A helical minibinder against a lipocalin-like protein

The target is a lipocalin-like domain-containing protein from Paenimyroides, and the sequence used may represent only one domain. The site spans strands, loops and a little helix, and is rich in aspartate and glutamate, with some aromatic and aliphatic side chains among them.

Target sequence: MKKVLLLLVAVSFSFVSCDKNDDNQVAEVSPIHGKWEVKSFNAEATVNGTPIPDEDLDFENVIGTVFEFKAGNTIAITTFDDFEEKWTTDTGTYVYYPSENKIDCTMTDVEDGTKYTQTMNIKLLNATNYNFNVTEEEKDGGDIYKLSMDINCEKVK

The binder has 65 residues and meets the target with two helices.

Starting design: SAAIKEVRRVWREEVEERREEFREAMAEAREEGPEAEGKVLMDYLDSLDELLEDSKEIVREIRAQ

This is the structural model for those sequences.
């Protein structure tokens, strides 16, 4: 997580606008509601087309991360914070686009107030499994960074 | 904790310095070819690993007080 986060988080966050021109209706019972724990993941990354070795993509503490999608379009993400050496919880909001198979999240880091965004591209969503992909591309100083992570979660209880 | 927040702030600043150094080194390496680019990338990633571990050690010292 740390090396990849540094590629992503050294980030110019594009502002995520909540002023979309249409609101999709969310079903009264959303299939995404609940707690989801990461059980496995796979990451691939390049810098200027050069692959980052798999051994540098074996991130610590990704397994065990929890995503909680709540009513009122709120989300909590519990991740391991290397500085506090404990699991900490960021909070934010999400928008679920079932017809596009994606979820857009806008989060605030609980430790320093930094805002960040994330799009989850849904691969599988049912009563017990939530699998999604995240991709990021950043251009910085003539360099092109790309990351793709497949993240596989199971429903908690 | 204010002390741990300061470590995090300093760490972010140092990451940005490493990134600036990486951009300059990569610009030169692109003219040399893929092997040079690969070395610059791996050196950069190694330096970030060291920076994070150093920062975590500082946090551990703060907590031990």

All structures and binding effects described here are computed, and none has been measured. Each variant makes substitutions in the running best, initially the starting design, and is compared with it. Residues with three-letter names belong to the binder unless assigned to the target.

Arginine 8 to threonine, arginine 12 to glutamine and glutamate 16 to lysine together give a far poorer predicted binder. In the first helix, Arg8 pairs with target Asp81 and rests against target Phe83, Glu111 and Asp112, while Arg12 pairs with that same Asp112. Glu16 has no steady partner. The variant cannot be placed reliably, but losing positive charge beside this acidic cluster is a plausible cause.

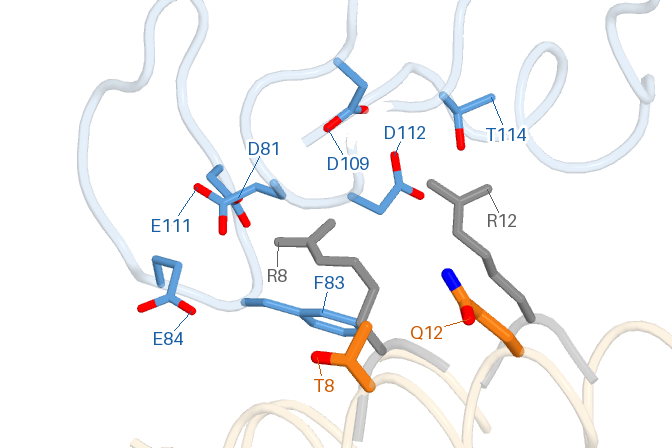
Arginine 8 to threonine and arginine 12 to glutamine near target Asp81, Phe83, Glu111 and Asp112, with old side chains gray, new ones orange and target residues blue. In every panel, a dashed line is a polar contact in that particular model; only those that persist from model to model count as bonds in the text.

With arginine 8 to serine and leucine 41 to tyrosine, predicted affinity decreases sharply. Serine lacks the reach and charge of Arg8, and tyrosine enlarges a second-helix residue that lies against target Val47 and Ile52. No dependable binding geometry emerges, and either substitution could be responsible.

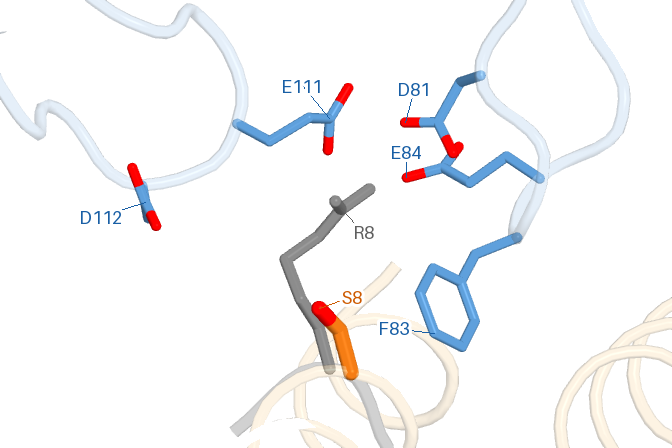
Arginine 8 to serine, with target Asp81, Phe83, Glu111 and Asp112.

Arginine 30 to glutamate, methionine 42 to histidine and leucine 48 to isoleucine leave predicted affinity about the same. Arg30 pairs with target Asp143 and hydrogen-bonds to the backbone of target Gly142, whereas Glu30 sets like charges together. His42 trades contact with target Pro53 for a hydrogen bond to target Asp56, and Ile48 loses touch with target Leu6. The binder shifts and Lys5 reaches the backbone of target Glu111, so gains may offset losses.

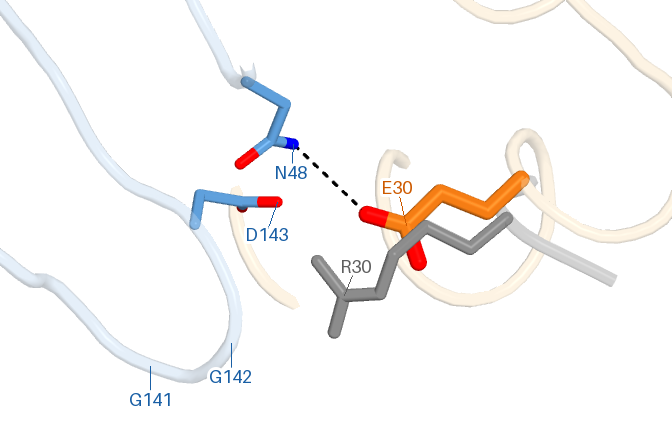
Arginine 30 to glutamate, with target Gly142 and Asp143.

A variant with arginine 19 to glutamate and methionine 26 to arginine is predicted to bind about as tightly as the running best. Arg19 bridges target Glu138 and Asp140, while Glu19 faces the former with a like charge. Met26 simply leans on target Asp143, but Arg26 forms salt bridges to target Asp140 and Asp143 and a hydrogen bond to target Tyr145. In the shifted complex, the new arginine may compensate for the old.

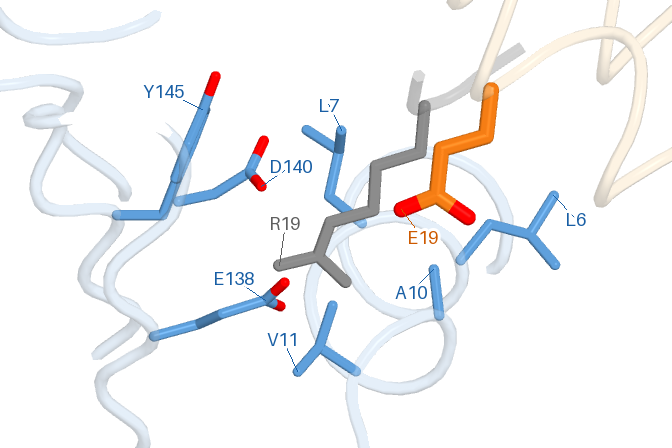
Arginine 19 to glutamate, with target Glu138, Asp140 and Tyr145.

Arginine 19 to serine alone is expected to yield a weaker binder. Its position on the target is uncertain, but serine cannot replace the salt bridges to target Glu138 and Asp140, and here no added arginine stands nearby.

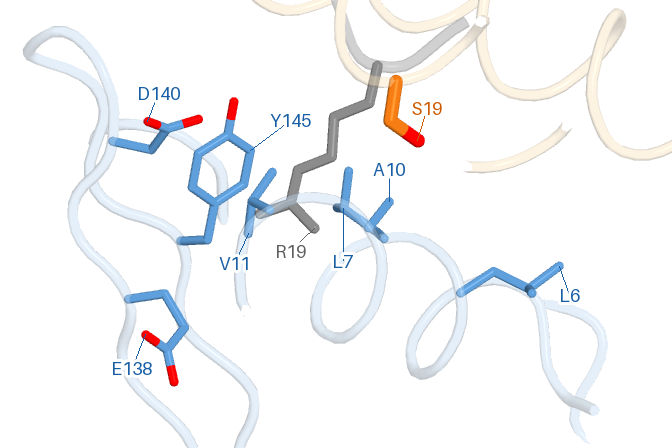
Arginine 19 to serine, with target Ala10, Glu138 and Asp140.

Combining tyrosine 44 to arginine, leucine 45 to tryptophan and aspartate 49 to tyrosine decreases predicted affinity. In the second helix, Tyr44 and Leu45 only graze the target, and Asp49 pairs with target Lys3. Added bulk or the missing charge could matter, though the modelled complex is too uncertain to say.

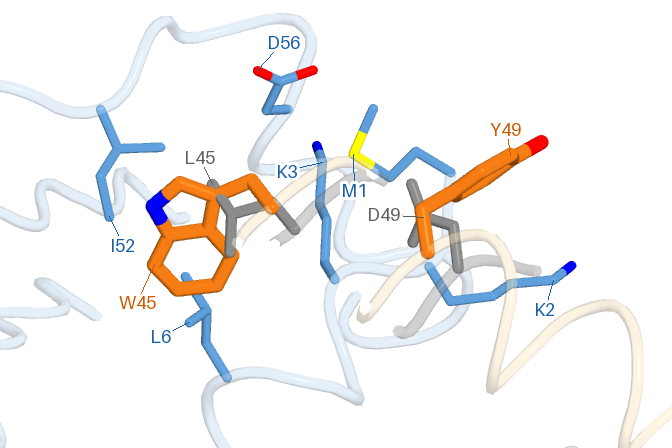
Leucine 45 to tryptophan and aspartate 49 to tyrosine, with target Lys3, Ile52 and Asp56.

Leucine 52 to aspartate with lysine 56 to glutamine is predicted to bind far more weakly. Leu52 lies against target Lys2 and Phe83, and Lys56 against target Asp82. No convincing complex results, perhaps because the pair puts a carboxylate beside an aromatic ring and removes a positive charge from an acidic neighborhood.

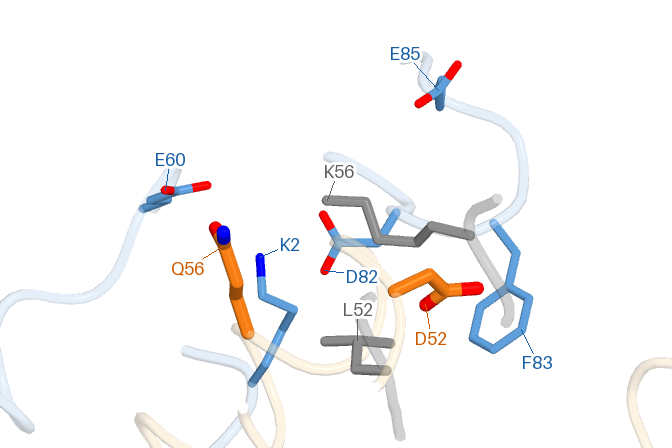
Leucine 52 to aspartate and lysine 56 to glutamine, overlaid on the earlier design's pose, with target Lys2, Asp82 and Phe83.

Methionine 42 to arginine with leucine 52 to valine makes a much better predicted binder, which becomes the running best. Arg42 exchanges nonpolar contact with target Pro53 for a salt bridge to target Asp56, while the shorter Val52 lets go of target Lys2 and Phe83. Elsewhere, Ile4 meets target Phe83 and Arg19 engages target Tyr145, although Arg60 and Arg63 lose salt bridges. The new charge pair is an attractive explanation, but it is not tested alone.

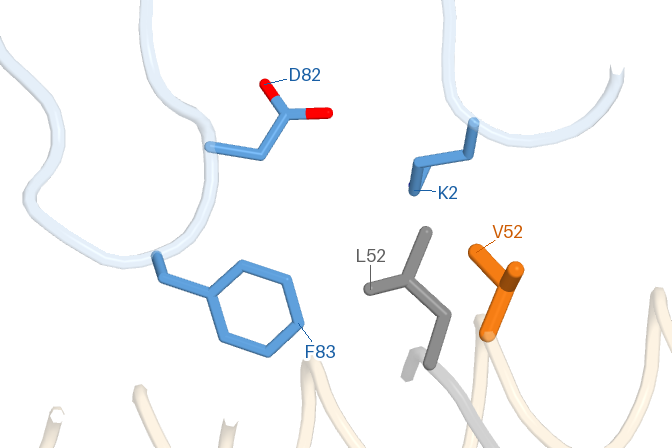
Leucine 52 to valine, with target Lys2, Asp82 and Phe83.

Alanine 2 to glutamate, arginine 12 to lysine and arginine 19 to lysine produce a poorer predicted binder. Position 2 stays out of contact, and Lys12 keeps the bridge to target Asp112. Lys19 holds target Asp140 but gives up arginine's contacts with target Glu138, Tyr145 and nearby backbone. This suggests that the broad guanidinium group, able to serve several partners, offers more than charge.

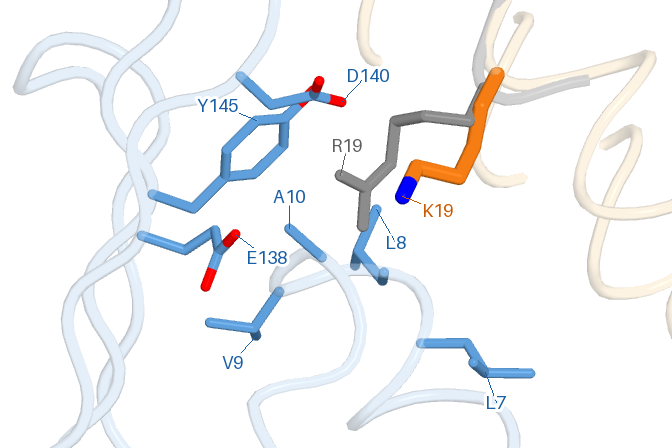
Arginine 19 to lysine, with target Glu138, Asp140 and Tyr145.

Glutamate 37 to phenylalanine sharply decreases predicted affinity. Glu37, in the second helix, has no steady target partner, and the variant has no trustworthy placement, so the contacts do not explain the loss.

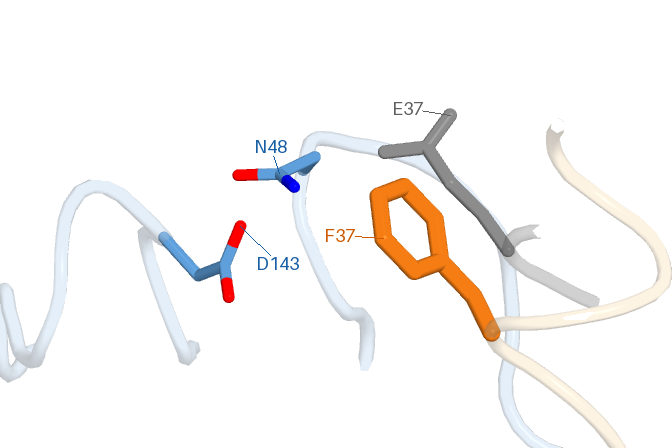
Glutamate 37 to phenylalanine, with target Asn48 and Asp143.

Valine 7 to leucine is expected to give a stronger binder and is carried forward. Both side chains touch target Phe83 from the first helix, and the longer leucine probably fits the ring better. Val59 also gains contact with target Glu85.

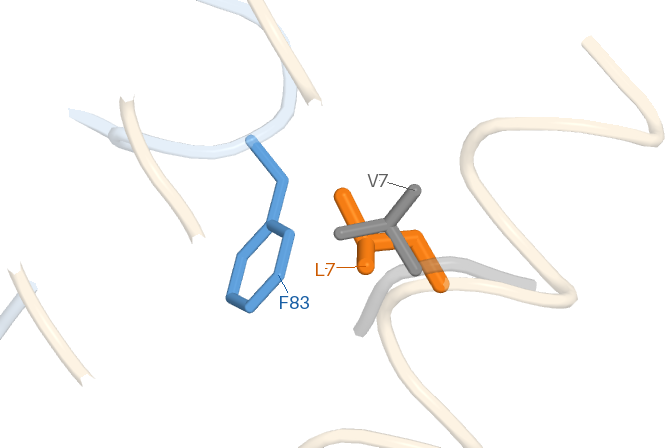
Valine 7 to leucine, with target Phe83.

With arginine 42 to lysine, valine 52 to leucine and serine 55 to asparagine, predicted affinity increases, and all three enter the running best. Lys42 preserves the bridge to target Asp56. Val52 and Ser55 reach only target Met1, whereas Leu52 and Asn55 both meet target Phe83. As the binder shifts, Arg8 gains a bridge to target Glu84 and Arg19 leaves target Tyr145. Fuller enclosure of the phenylalanine may help, though no substitution can take sole credit.

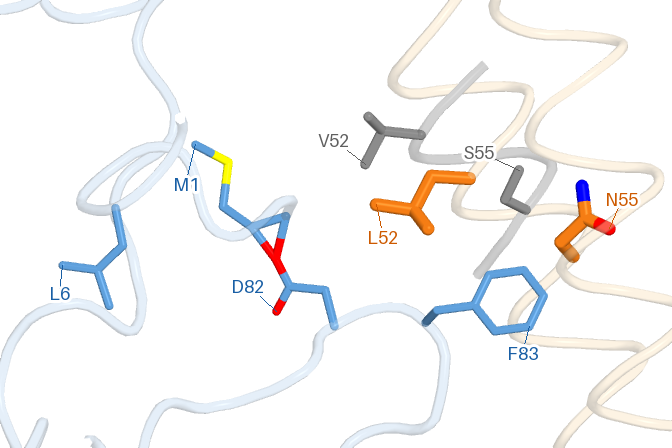
Valine 52 to leucine and serine 55 to asparagine, with target Met1 and Phe83.

Methionine 26 to arginine alone leaves predicted affinity essentially unchanged. Arg26 keeps methionine's contact with target Asp143 and adds a salt bridge. That aspartate already pairs with Arg30, so another partner may add little.

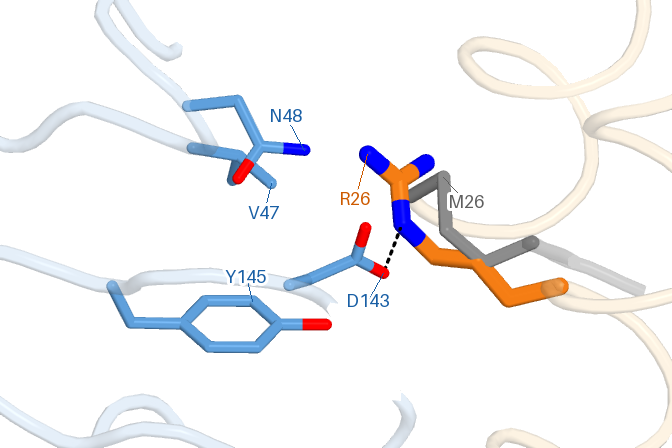
Methionine 26 to arginine, with target Val47, Asp143 and Tyr145.

Arginine 23 to phenylalanine, leucine 45 to lysine and arginine 60 to lysine make the variant far inferior by the score. Phe23 touches target Asp140 and Tyr145 but cannot keep arginine's bridge to the aspartate. Lys60 only brushes target Glu85, which Arg60 pairs with in the running best. Lys45 moves onto target Asp56 and bonds to the backbone of target Glu55, while Lys42 loses its bridge in the shifted complex. The broken charge pairs probably outweigh the new contacts.

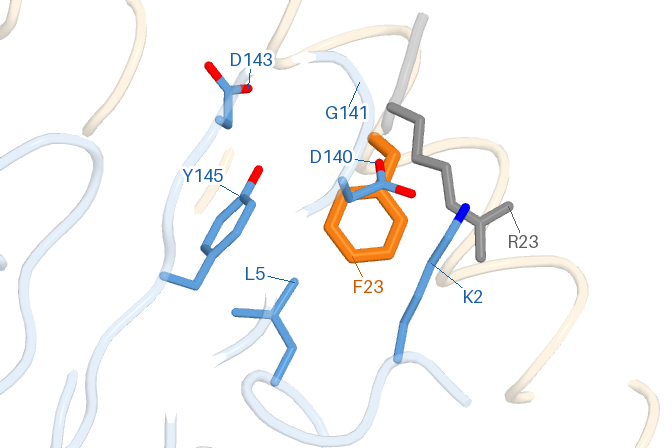
Arginine 23 to phenylalanine, with target Asp140 and Tyr145.

Methionine 26 to arginine with arginine 63 to glutamine gives a comparable predicted binder. Arg26 again pairs with target Asp143 and also touches target Val47. Gln63, late in the second helix, retains a hydrogen bond to the backbone of target Glu84. It sheds both the salt bridge to that residue and a like-charge approach to target Lys86, effects that may cancel.

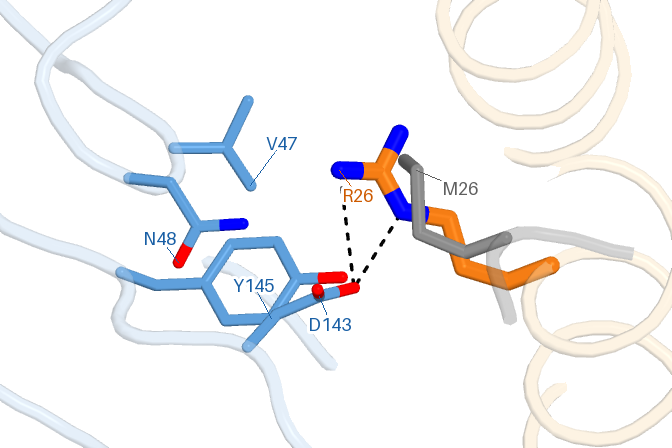
Methionine 26 to arginine, with target Val47, Asn48 and Asp143.

Leucine 48 to alanine has little effect on predicted affinity. By this stage, neither side chain makes steady contact with the target.

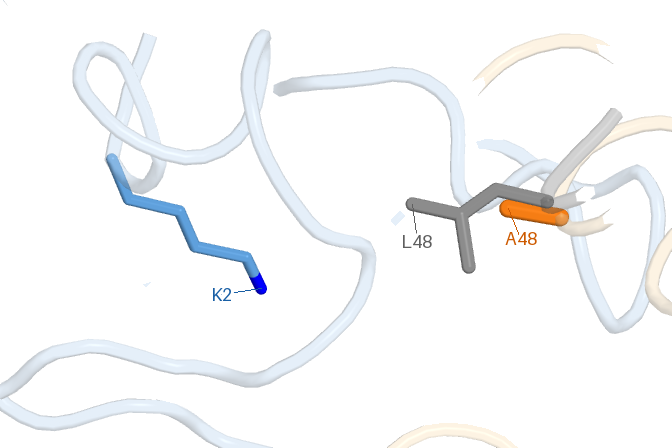
Leucine 48 to alanine, with target Lys2.

Arginine 12 to lysine is expected to bind about equally well. Lys12 maintains the bridge to target Asp112 and touches target Phe13, so either basic residue seems adequate. By inference, the earlier loss with two lysines more likely arose at position 19 or 2.

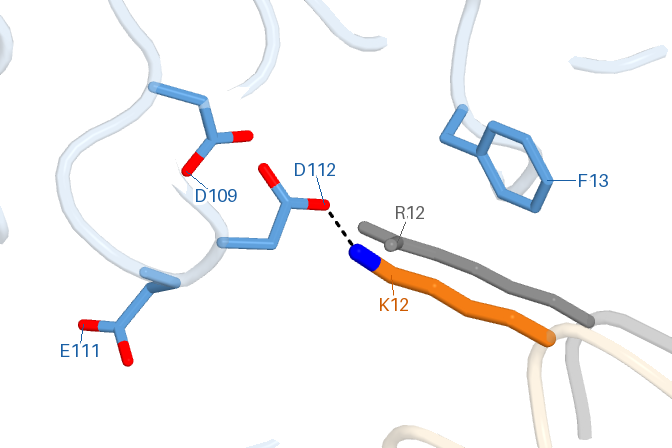
Arginine 12 to lysine, with target Phe13 and Asp112.

Methionine 26 to glutamine, lysine 56 to isoleucine and arginine 60 to tryptophan give a much poorer predicted binder. Met26 rests on target Asp143, Lys56 lies along target Asp82 and Phe83, and both Lys56 and Arg60 pair with target Glu85. The variant cannot be positioned with confidence, but neither hydrophobic replacement could balance that glutamate's charge.

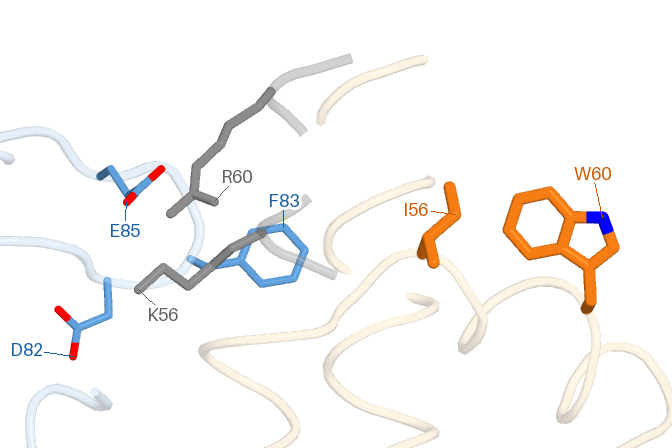
Lysine 56 to isoleucine and arginine 60 to tryptophan, overlaid on the earlier design's pose, with target Asp82, Phe83 and Glu85.

Arginine 12 to glutamine, valine 15 to proline and leucine 45 to methionine are predicted to weaken binding greatly. Arg12 pairs with target Asp112, Val15 has no steady partner, and Leu45 skims target Asp56. The modelled arrangement is unreliable, but glutamine removes a charge and proline may disrupt the first helix.

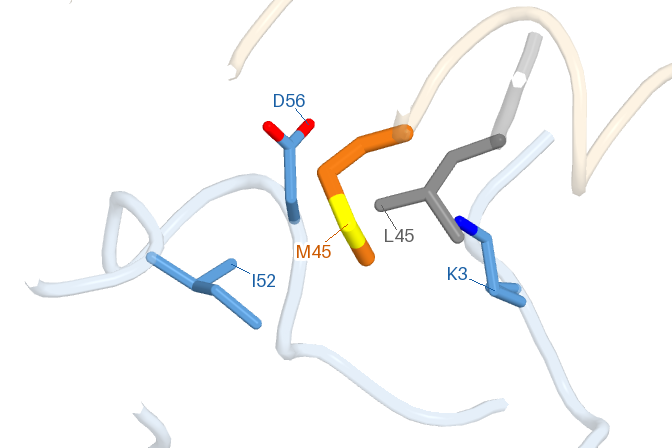
Leucine 45 to methionine, with target Lys3, Ile52 and Asp56.

The best design overall differs from the start by valine 7 to leucine, methionine 42 to lysine and serine 55 to asparagine, with Leu52 restored. It is a far better predicted binder, with a confidently modelled interface.

Final design: SAAIKELRRVWREEVEERREEFREAMAEAREEGPEAEGKVLKDYLDSLDELLEDNKEIVREIRAQ

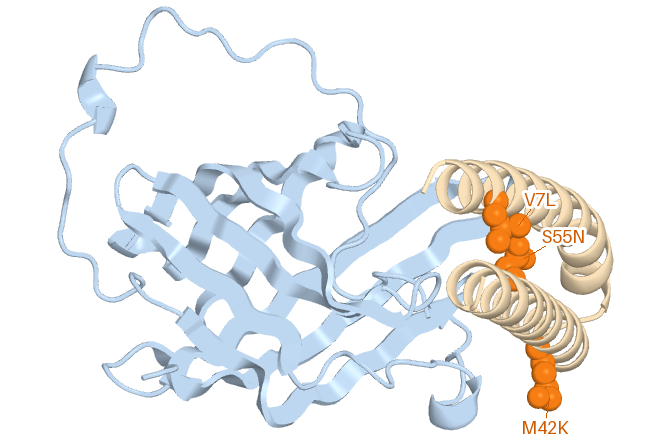
The final complex, with the target pale blue, the binder pale orange and side chains that differ from the start as orange spheres.

The predictions favor a mostly hydrophobic cradle for target Phe83, formed by Leu7, Trp11, Leu52, Asn55 and Val59, with leucine preferred to valine at position 7. Further nonpolar contacts join Phe22 to target Tyr145 and Leu41 to target Val47 and Ile52. Around these, they favor long, basic side chains: Arg8 for target Asp81, Glu84 and Glu111, arginine or lysine at 12 for target Asp112 and at 42 for target Asp56, Arg19 for target Glu138 and Asp140, Arg23 for target Asp140, and Lys56 and Arg60 for target Glu85. Several of these preferences rest on combined substitutions, and positions 26, 30, 48 and 63 appear more tolerant. The predictions argue against removing the central positive charges without compensation, placing an acid beside target Phe83, putting proline within a helix, or introducing phenylalanine at 37. They also show that an extra salt bridge need not improve predicted binding.